A tryptophan on a strand of the target sits amid this binding site, offering the broad face of its indole ring to an incoming helix. Around it lie aromatic loop residues, exposed backbone and scattered charges. The target is a putative [ribosomal protein bS18]-alanine N-acetyltransferase, and the binder is a helical miniprotein of 91 residues. Every structure and effect described here comes from a computer's prediction of the interface, not from measurement.

Target sequence: MKTKAAVRNMRLEDIDHVYEIEASSFTSPWTKDSFYHELLENPYAHYLVIEKDGHLAGYCGIWIVMDDAQITNIAIKPEYRGQSLGETLFRSAVELCKEKDARRLSLEVRVSNHPAQGLYKKFGMQPGGIRKNYYTDNGEDALIMWVTINE

Starting binder: REANEQLLRLLGRLAYDLLMWIQRGPNKDVEREMMEIMREIKAHAKENFGVDVDVPASAAEAHDFVRSVKAHEGKFSPDVRRMLRYMLYIN

This is the structural model for those sequences.
């Protein structure tokens, strides 16, 4: 019985569904054209999707320039939350960064998002600073978190 | 070789902040970081490539800065030139 999540590279044909996740997750979502440009024109971008039982459940964007990696977005559809899909997707992102010889991974997360922060700490990430009023929907601060990988 | 790699790292940091500034909206801390990075690029380019570019008055003019650096692209590696081209595409 196939009940497991599967992580894979994002394809152009995923963009309509990825946009739906993005638009439901962010007040100022990327456009479909922005996702097309990222996949076609950005040699530093790596985009992953996670499927549950063949349905697209979430995605993660990662920029890797030299030895530095940064998560641009990570989102799980609301109806798929609570199934550890965010952890599975994040683990795959870390493994991709290691495969690409990145030595540092960083991201931004809402200061109020304690579940996500807890997940990132589980992978060894540490607080690295605050970006004030980073999230435009409510003016919330972002916590910057980082970890050294591939030591 | 090392000078081009360091330039690429600085440009990558600027590109990421520029993407966030454009796609997620203006932010004072992001703008401050962008200005600091542009000053670092200016210093690095002058010291290592003999390239003298002006840092703009604000982060909103980051594309003008990138155009100024790109005008000297003949002095840079293919990887740096590719990054400069991509950065002008960020809208």
């Amino acid at each position: 019985m196939k009940t497991k999540a599967a992580v894979r590279n994002m394809r152009l044909e995923d963009i309509d569904h990825v946009y739906e996740i993005e638009a439901s997750s962010f007040t100022s979502p990327w456009t479909k054209d922005s996702f097309y440009h990222e996949l076609l024109e950005n040699p530093y971008a790596h985009y992953l999707v996670i499927e549950k039982d063949g349905h697209l459940a979430g995605y993660c964007g990662i920029w890797i320039v030299m030895d530095d990696a940064q998560i641009t977005n990570i989102a799980i559809k609301p109806e798929y939350r609570g199934q550890s899909l965010g952890e599975t997707l994040f683990r795959s992102a870390v493994e991709l960064c290691k495969e690409k010889d990145a030595r540092r991974l960083s991201l931004e997360v809402r200061v109020s998002n304690h579940p996500a922060q807890g997940l990132y700490k589980k992978f060894g990430m540490q607080p690295g600073g605050i970006r004030k009023n980073y999230y435009t929907d409510n003016g919330e601060d972002a916590l910057i978190m980082w970890v050294t990988i591939n030591e | 070789r090392e000078a081009n790699e360091q330039l690429l790292r600085l440009l990558g940091r600027l590109a990421y902040d520029l993407l966030m500034w454009i796609q997620r909206g203006p932010n004072k801390d992001v703008e401050r970081e962008m200005m600091e990075i542009m000053r670092e690029i200016k210093a690095h380019a002058k010291e290592n490539f003999g390239v003298d570019v002006d840092v703009p008055a604000s982060a909103a003019e980051a594309h003008d800065f990138v155009r100024s650096v790109k005008a000297h692209e003949g002095k840079f590696s293919p990887d740096v030139r590719r990054m400069l081209r991509y950065m002008l595409y960020i809208n």

That tryptophan is the target's Trp63. The binder's first helix runs across it, the second lies by the target loop containing Lys132 and Tyr134, and the fourth meets the target between His37 and Tyr44. Each design edits the baseline, meaning the best binder so far, which is initially the starting sequence.

The first design changes tyrosine 16 to threonine and leucine 19 to valine, both in helix 1. Tyr16 lies against the target's Trp63, Gln70 and Thr72 and hydrogen-bonds to Glu108 and the Ile71 backbone, while Leu19 touches target Trp30 and Trp63. Computed binding goes down sharply. Val19 still reaches the tryptophans, but Thr16 keeps only Gln70. Losing the ring probably hurts, though both new residues are also β-branched, a shape helices tolerate poorly.

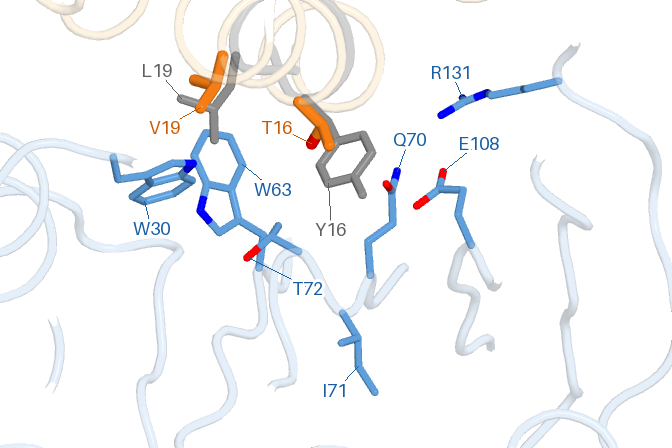
Tyrosine 16 to threonine and leucine 19 to valine, with old side chains gray, new ones orange, and target residues including Trp30, Trp63 and Gln70 blue. These views use one predicted model apiece and draw its polar contacts as dashes; some don't hold up in repeat predictions, and the text doesn't count them.

In helix 2, an edit of glutamate 33 to alanine replaces a residue that forms a salt bridge with the target's Arg131. Computed binding holds about level, and the baseline stays. Ala33 only grazes the arginine, so the bridge seems dispensable, perhaps because the binder's Asp17 also pairs with that charge.

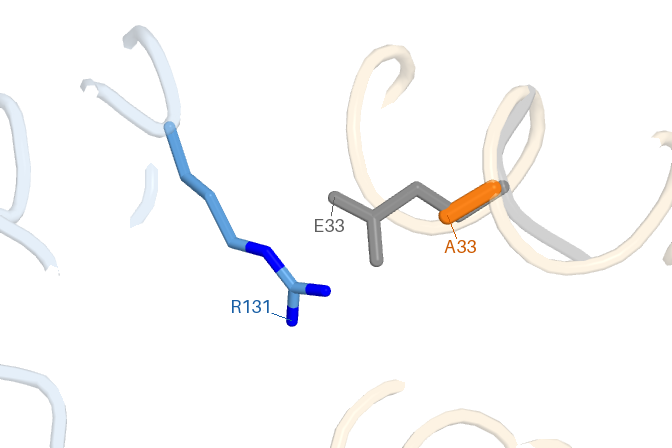
Glutamate 33 to alanine, beside the target's Arg131.

Early in helix 1, glutamate 5 to tryptophan comes with arginine 9 to lysine. Both original residues rest on the target's Met66, and Arg9 forms a salt bridge with its neighbor Asp67. Computed binding goes down. Trp5 still touches Met66, whereas Lys9 leaves it and pairs with target Asp67 and Asp68. The binder's Leu8 also loses target Val65, so looser nonpolar packing may be the cost.

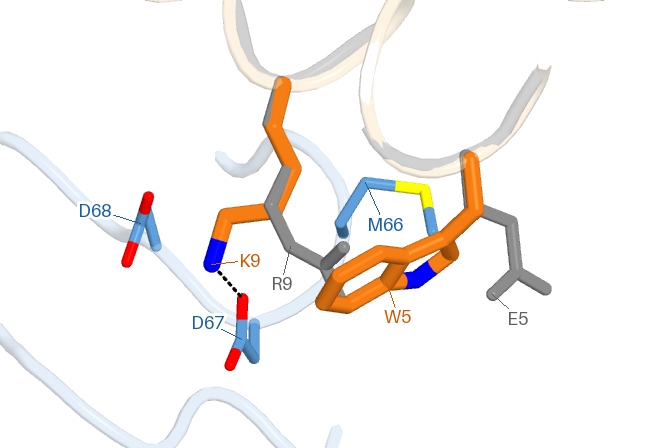
Glutamate 5 to tryptophan and arginine 9 to lysine, near target Met66, Asp67 and Asp68.

Another design pairs tyrosine 16 to phenylalanine with methionine 20 to arginine. Tyr16 has its ring on the target's Trp63 and hydrogen bonds to Ile71 and Glu108, while Met20 only brushes target Trp30, Thr72 and Tyr134. Computed binding goes up, and both edits enter the baseline. Phe16 keeps the ring packing without the hydrogen bonds. Arg20 forms a salt bridge with Glu108 and hydrogen-bonds to Tyr134 and the backbone of Ile71 and Thr72. The arginine appears to take over the hydroxyl's polar partners, though this design cannot divide the credit.

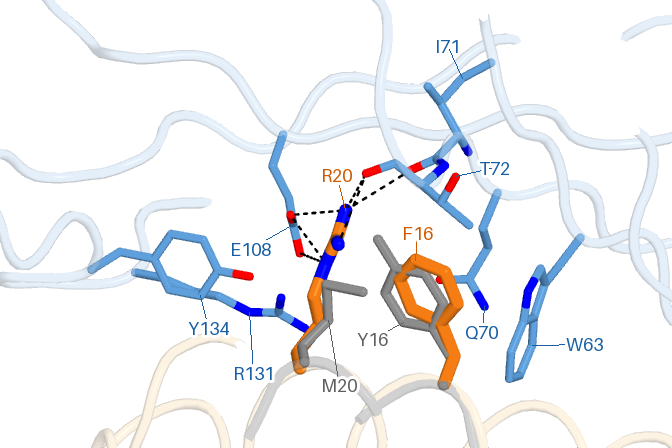
Tyrosine 16 to phenylalanine and methionine 20 to arginine, among target Trp63, Ile71, Thr72, Glu108 and Tyr134.

Next comes aspartate 29 to lysine, in helix 2. The aspartate sits against the target's Arg131 and hydrogen-bonds to the backbone of Lys132. The result is a large drop in computed binding. Lys29 hardly reaches Lys132, the binder's Asp17 loses its bridge to Arg131, and the binder's Arg20 gives up its backbone bonds and lies close to that same arginine. Crowded positive charge plausibly unsettles the whole area.

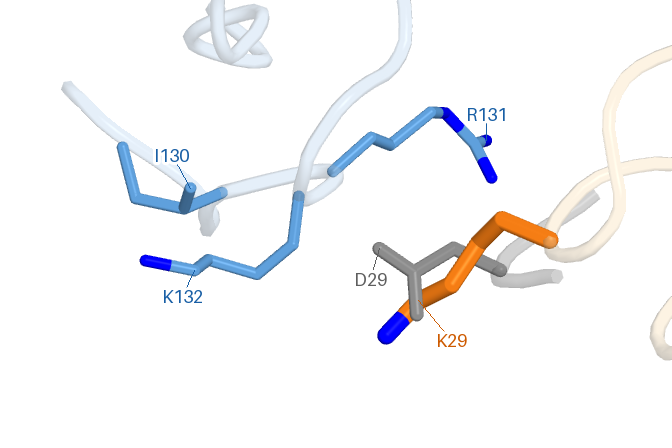
Aspartate 29 to lysine, with target Ile130, Arg131 and Lys132.

Glutamate 5 to leucine and leucine 19 to glycine are tried together. Glu5 touches the target's Met66, and Leu19 its Trp30 and Trp63. Computed binding falls steeply. Leu5 retains Met66, but Gly19 makes no lasting contact. The glycine is the likelier culprit, since it uncovers the tryptophans and tends to loosen a helix.

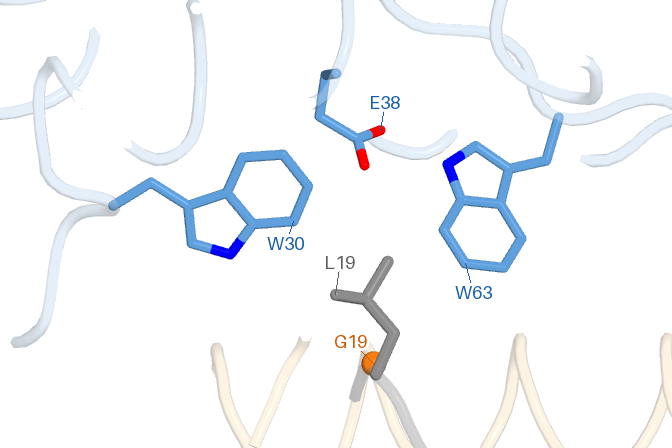
Leucine 19 to glycine, facing target Trp30, Glu38 and Trp63.

On helix 4, the edit is tyrosine 86 to phenylalanine. The tyrosine contacts the target's His37, Asn42 and Trp63, with hydrogen bonds to Glu38 and Asn42. Computed binding rises, and Phe86 is carried forward. Its ring nestles against target Asn42, Pro43, Tyr44 and Trp63. Nearby, binder Met83 replaces binder Asp79 in a backbone hydrogen bond to Tyr44, binder Ile90 reaches Trp63, and binder Tyr89 slips off His37. Without its hydroxyl, the ring seems free to settle into a more nonpolar spot.

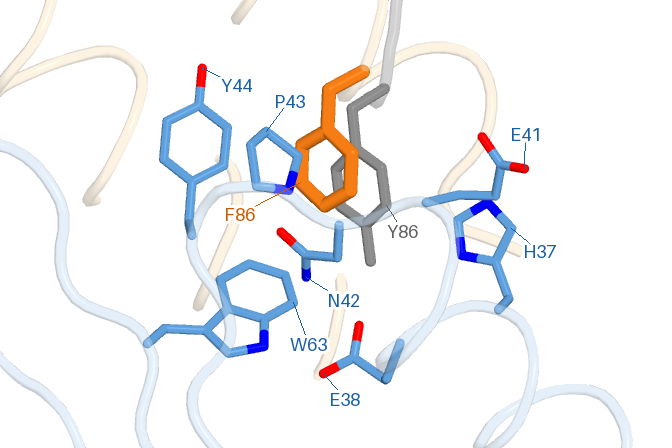
Tyrosine 86 to phenylalanine, among target Glu38, Asn42, Pro43, Tyr44 and Trp63.

The next design combines glutamate 33 to aspartate with arginine 82 to glutamate. Glu33 pairs with the target's Arg131, while Arg82, in helix 4, skims target Pro43 and Tyr44. Computed binding scarcely moves, and neither edit is kept. Asp33 preserves the salt bridge and Glu82 just brushes Tyr44, which suggests that charge at position 82 matters little.

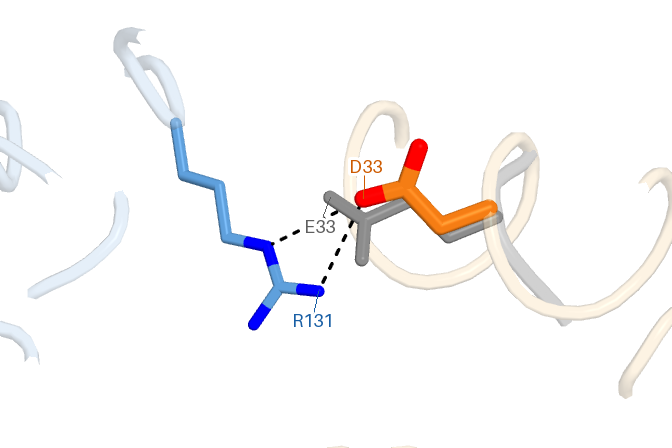
Glutamate 33 to aspartate, next to target Arg131.

Arginine 20 to glutamine arrives alongside serine 58 to threonine. Arg20 links the target's Ile71, Thr72, Glu108 and Tyr134, whereas Ser58 sits in a binder loop with no regular partner on the target. Computed binding declines. Gln20 keeps only the hydrogen bond to Tyr134, Thr58 stays out of contact, and binder Ile90 leaves target Trp63. Being shorter and neutral, glutamine probably cannot serve both the backbone and the acid.

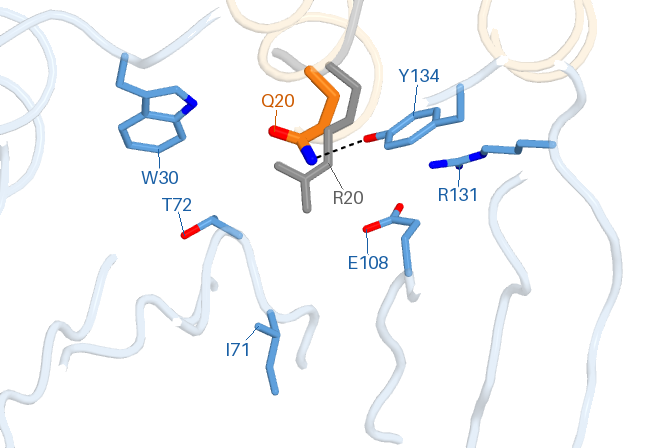
Arginine 20 to glutamine, with target Ile71, Thr72, Glu108 and Tyr134.

A single edit, arginine 82 to glutamine, revisits the residue at the fringe of the target's Pro43 and Tyr44. It leaves computed binding about the same, and the baseline stands. Gln82 fits more closely against Pro43, but that contact apparently adds little.

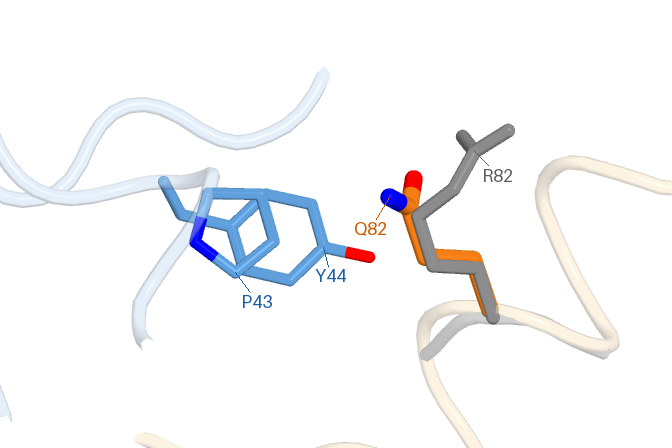
Arginine 82 to glutamine, beside target Pro43 and Tyr44.

Phenylalanine 16 to tyrosine is then coupled with methionine 83 to leucine. Phe16 rests on the target's Trp63, Gln70 and Thr72, and Met83 spans target Tyr44 and Val65. Computed binding goes down a long way. Tyr16 hydrogen-bonds to target Ile71 and Glu108 again but loses Trp63 and Thr72, while Leu83 holds Tyr44 and loses Val65. Binder Ile90 also leaves Trp63, and binder Tyr89 gains a bond to target Glu41. The added hydrogen bonds seem not to repay the lost packing, and either edit could be responsible.

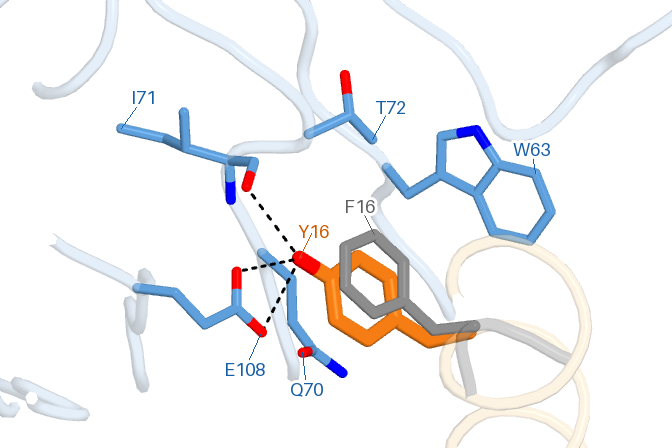
Phenylalanine 16 to tyrosine, among target Trp63, Gln70, Ile71, Thr72 and Glu108.

Another pair is arginine 13 to lysine and aspartate 29 to glycine. Arg13, in helix 1, forms a salt bridge with the target's Asp68, and Asp29 engages target Arg131 and the Lys132 backbone. Computed binding drops heavily. Both new residues make only glancing contact, and binder Asn27 loses its bond to Lys132, although binder Gln23 and Arg24 find new polar partners. Given the earlier result with lysine at position 29, the missing aspartate is the stronger suspect.

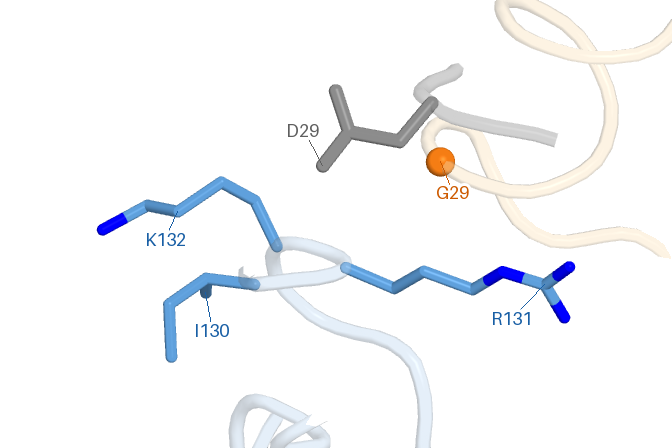
Aspartate 29 to glycine, near target Ile130, Arg131 and Lys132.

Glutamate 5 to lysine reverses the charge of a side chain lying on the target's Met66. There is no real change in computed binding, so Glu5 stays. Lys5 touches Met66 too, suggesting that the contact relies on the carbon stem the two residues share.

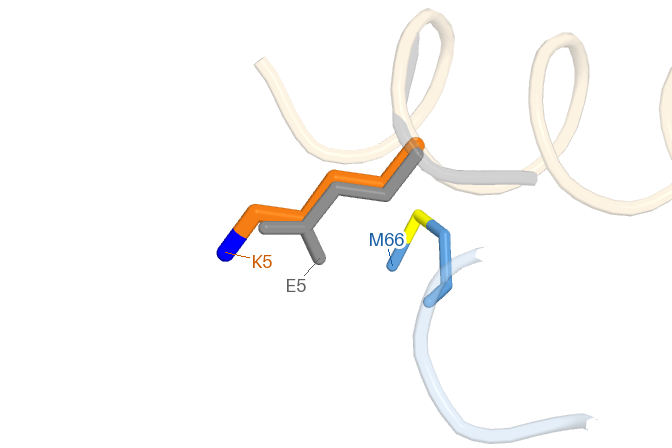
Glutamate 5 to lysine, against target Met66.

The following design makes two edits, arginine 9 to histidine and asparagine 27 to serine. Arg9 contacts the target's Met66 and Asp67. Asn27, in the loop after helix 1, leans on target Tyr134 and hydrogen-bonds to the backbone of Lys132 and Asn133. Computed binding ends up far lower. His9 bonds to target Asp68 instead, and Ser27 scarcely meets Tyr134. The binder also loses Asp17's salt bridge and Arg20's bonds to the target backbone. Serine may be too short to hold the target loop, though the histidine could share the blame.

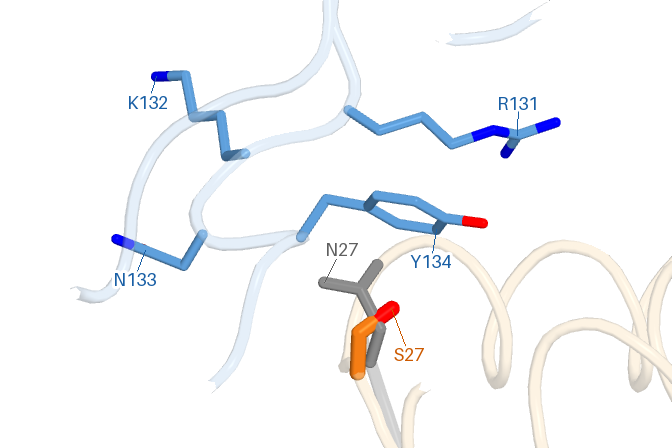
Asparagine 27 to serine, alongside target Arg131, Lys132, Asn133 and Tyr134.

Leucine 19 to phenylalanine is joined by tyrosine 89 to threonine. Leu19 lies against the target's Trp30 and Trp63, and Tyr89, late in helix 4, only grazes target His37. Computed binding goes up, making this the baseline. Phe19 keeps the tryptophans and extends to target Thr72, while Thr89 hydrogen-bonds to His37 through both side chain and backbone. Either gain could outweigh the packing lost between binder Arg20 and target Glu108, and between binder Ile90 and Trp63.

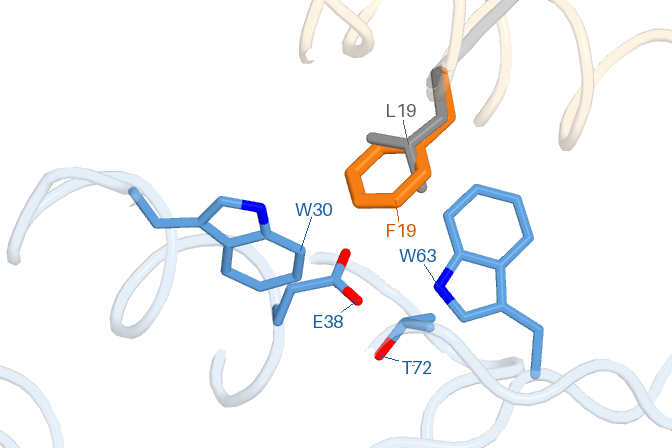
Leucine 19 to phenylalanine, with target Trp30, Glu38, Trp63 and Thr72.

On this baseline, glutamate 5 to lysine is tried again, with Glu5 still resting on the target's Met66. Computed binding stays essentially flat, and the edit is not adopted. Lys5 keeps the contact, another sign that this position is indifferent to charge.

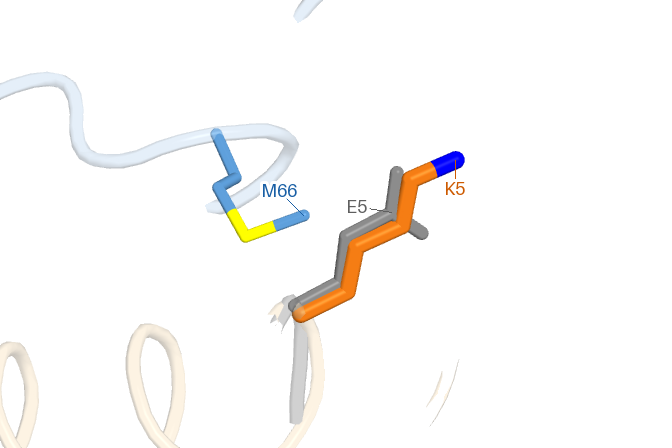
Glutamate 5 to lysine, shown with the target's Met66.

Leucine 8 to serine and phenylalanine 86 to leucine alter helices 1 and 4 at once. Leu8 covers the target's Val65 and Met66, and Phe86 touches target Trp63 and the stretch from Glu41 to Tyr44. Computed binding goes down by a wide margin. Ser8 retains only Met66, Leu86 only Asn42 and Tyr44, and binder Met83 loses its backbone bond to Tyr44. Both edits shrink the nonpolar surface, so both may contribute.

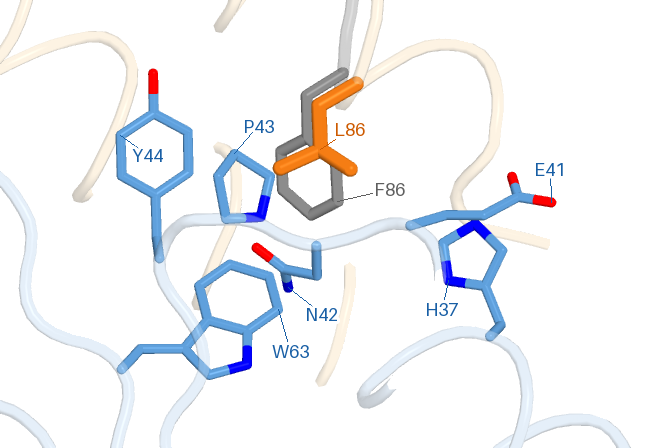
Phenylalanine 86 to leucine, among target Glu41, Asn42, Pro43, Tyr44 and Trp63.

Glutamate 5 to aspartate and arginine 24 to lysine each preserve a charge in helix 1. Glu5 meets the target's Met66, while Arg24 lies along target Tyr134 and Tyr135 and hydrogen-bonds to the former. Computed binding is much as before, and the baseline holds. Asp5 keeps Met66 and Lys24 still leans on Tyr134, so the arginine's extra contacts appear to count for little.

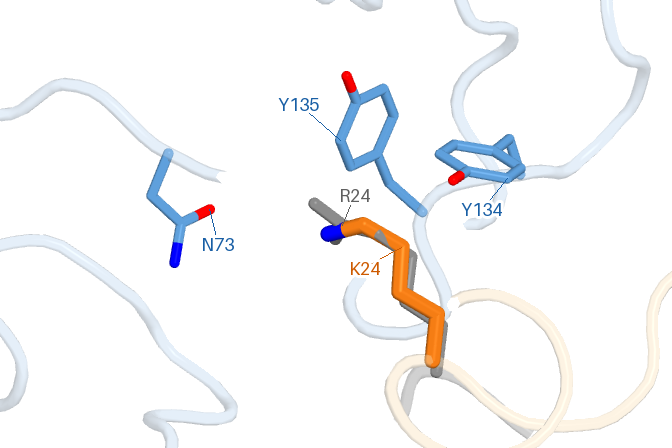
Arginine 24 to lysine, near target Asn73, Tyr134 and Tyr135.

The best design overall carries tyrosine 16 to phenylalanine, leucine 19 to phenylalanine, methionine 20 to arginine, tyrosine 86 to phenylalanine and tyrosine 89 to threonine. Its computed binding is far above that of the start, and its interface is predicted with confidence.

Final binder: REANEQLLRLLGRLAFDLFRWIQRGPNKDVEREMMEIMREIKAHAKENFGVDVDVPASAAEAHDFVRSVKAHEGKFSPDVRRMLRFMLTIN

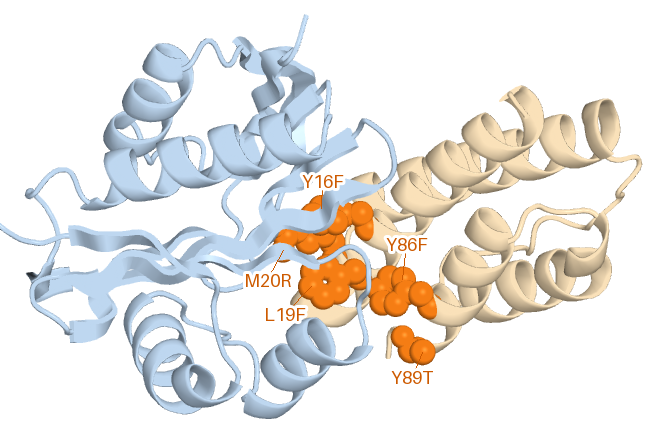
The whole final complex, with the target pale blue, the binder pale orange, and side chains that differ from the start as orange spheres.

Against this target, the predictions favor an aromatic cluster around its Trp63, supplied by phenylalanines at binder positions 16, 19 and 86. Only at 86 is the advantage over tyrosine shown by a lone edit, so the other preferences are inferred from pairs. Beside the cluster, the binder's Leu8 and Met83 provide nonpolar cover for target Val65, and a small polar Thr89 suits target His37.

The favored polar residues reach the target's exposed backbone. The binder's long, positive Arg20 joins target Ile71 and Thr72 to Glu108, while binder Asn27 and Asp29 hold the target loop at Lys132 and Asn133. The predictions argue against a positive charge at position 29, and they disfavor designs that shorten these polar side chains or put smaller residues at 8, 16, 19 or 86. Binder positions 5, 24, 33 and 82 look more forgiving, as each accepts at least one replacement with little change in computed binding.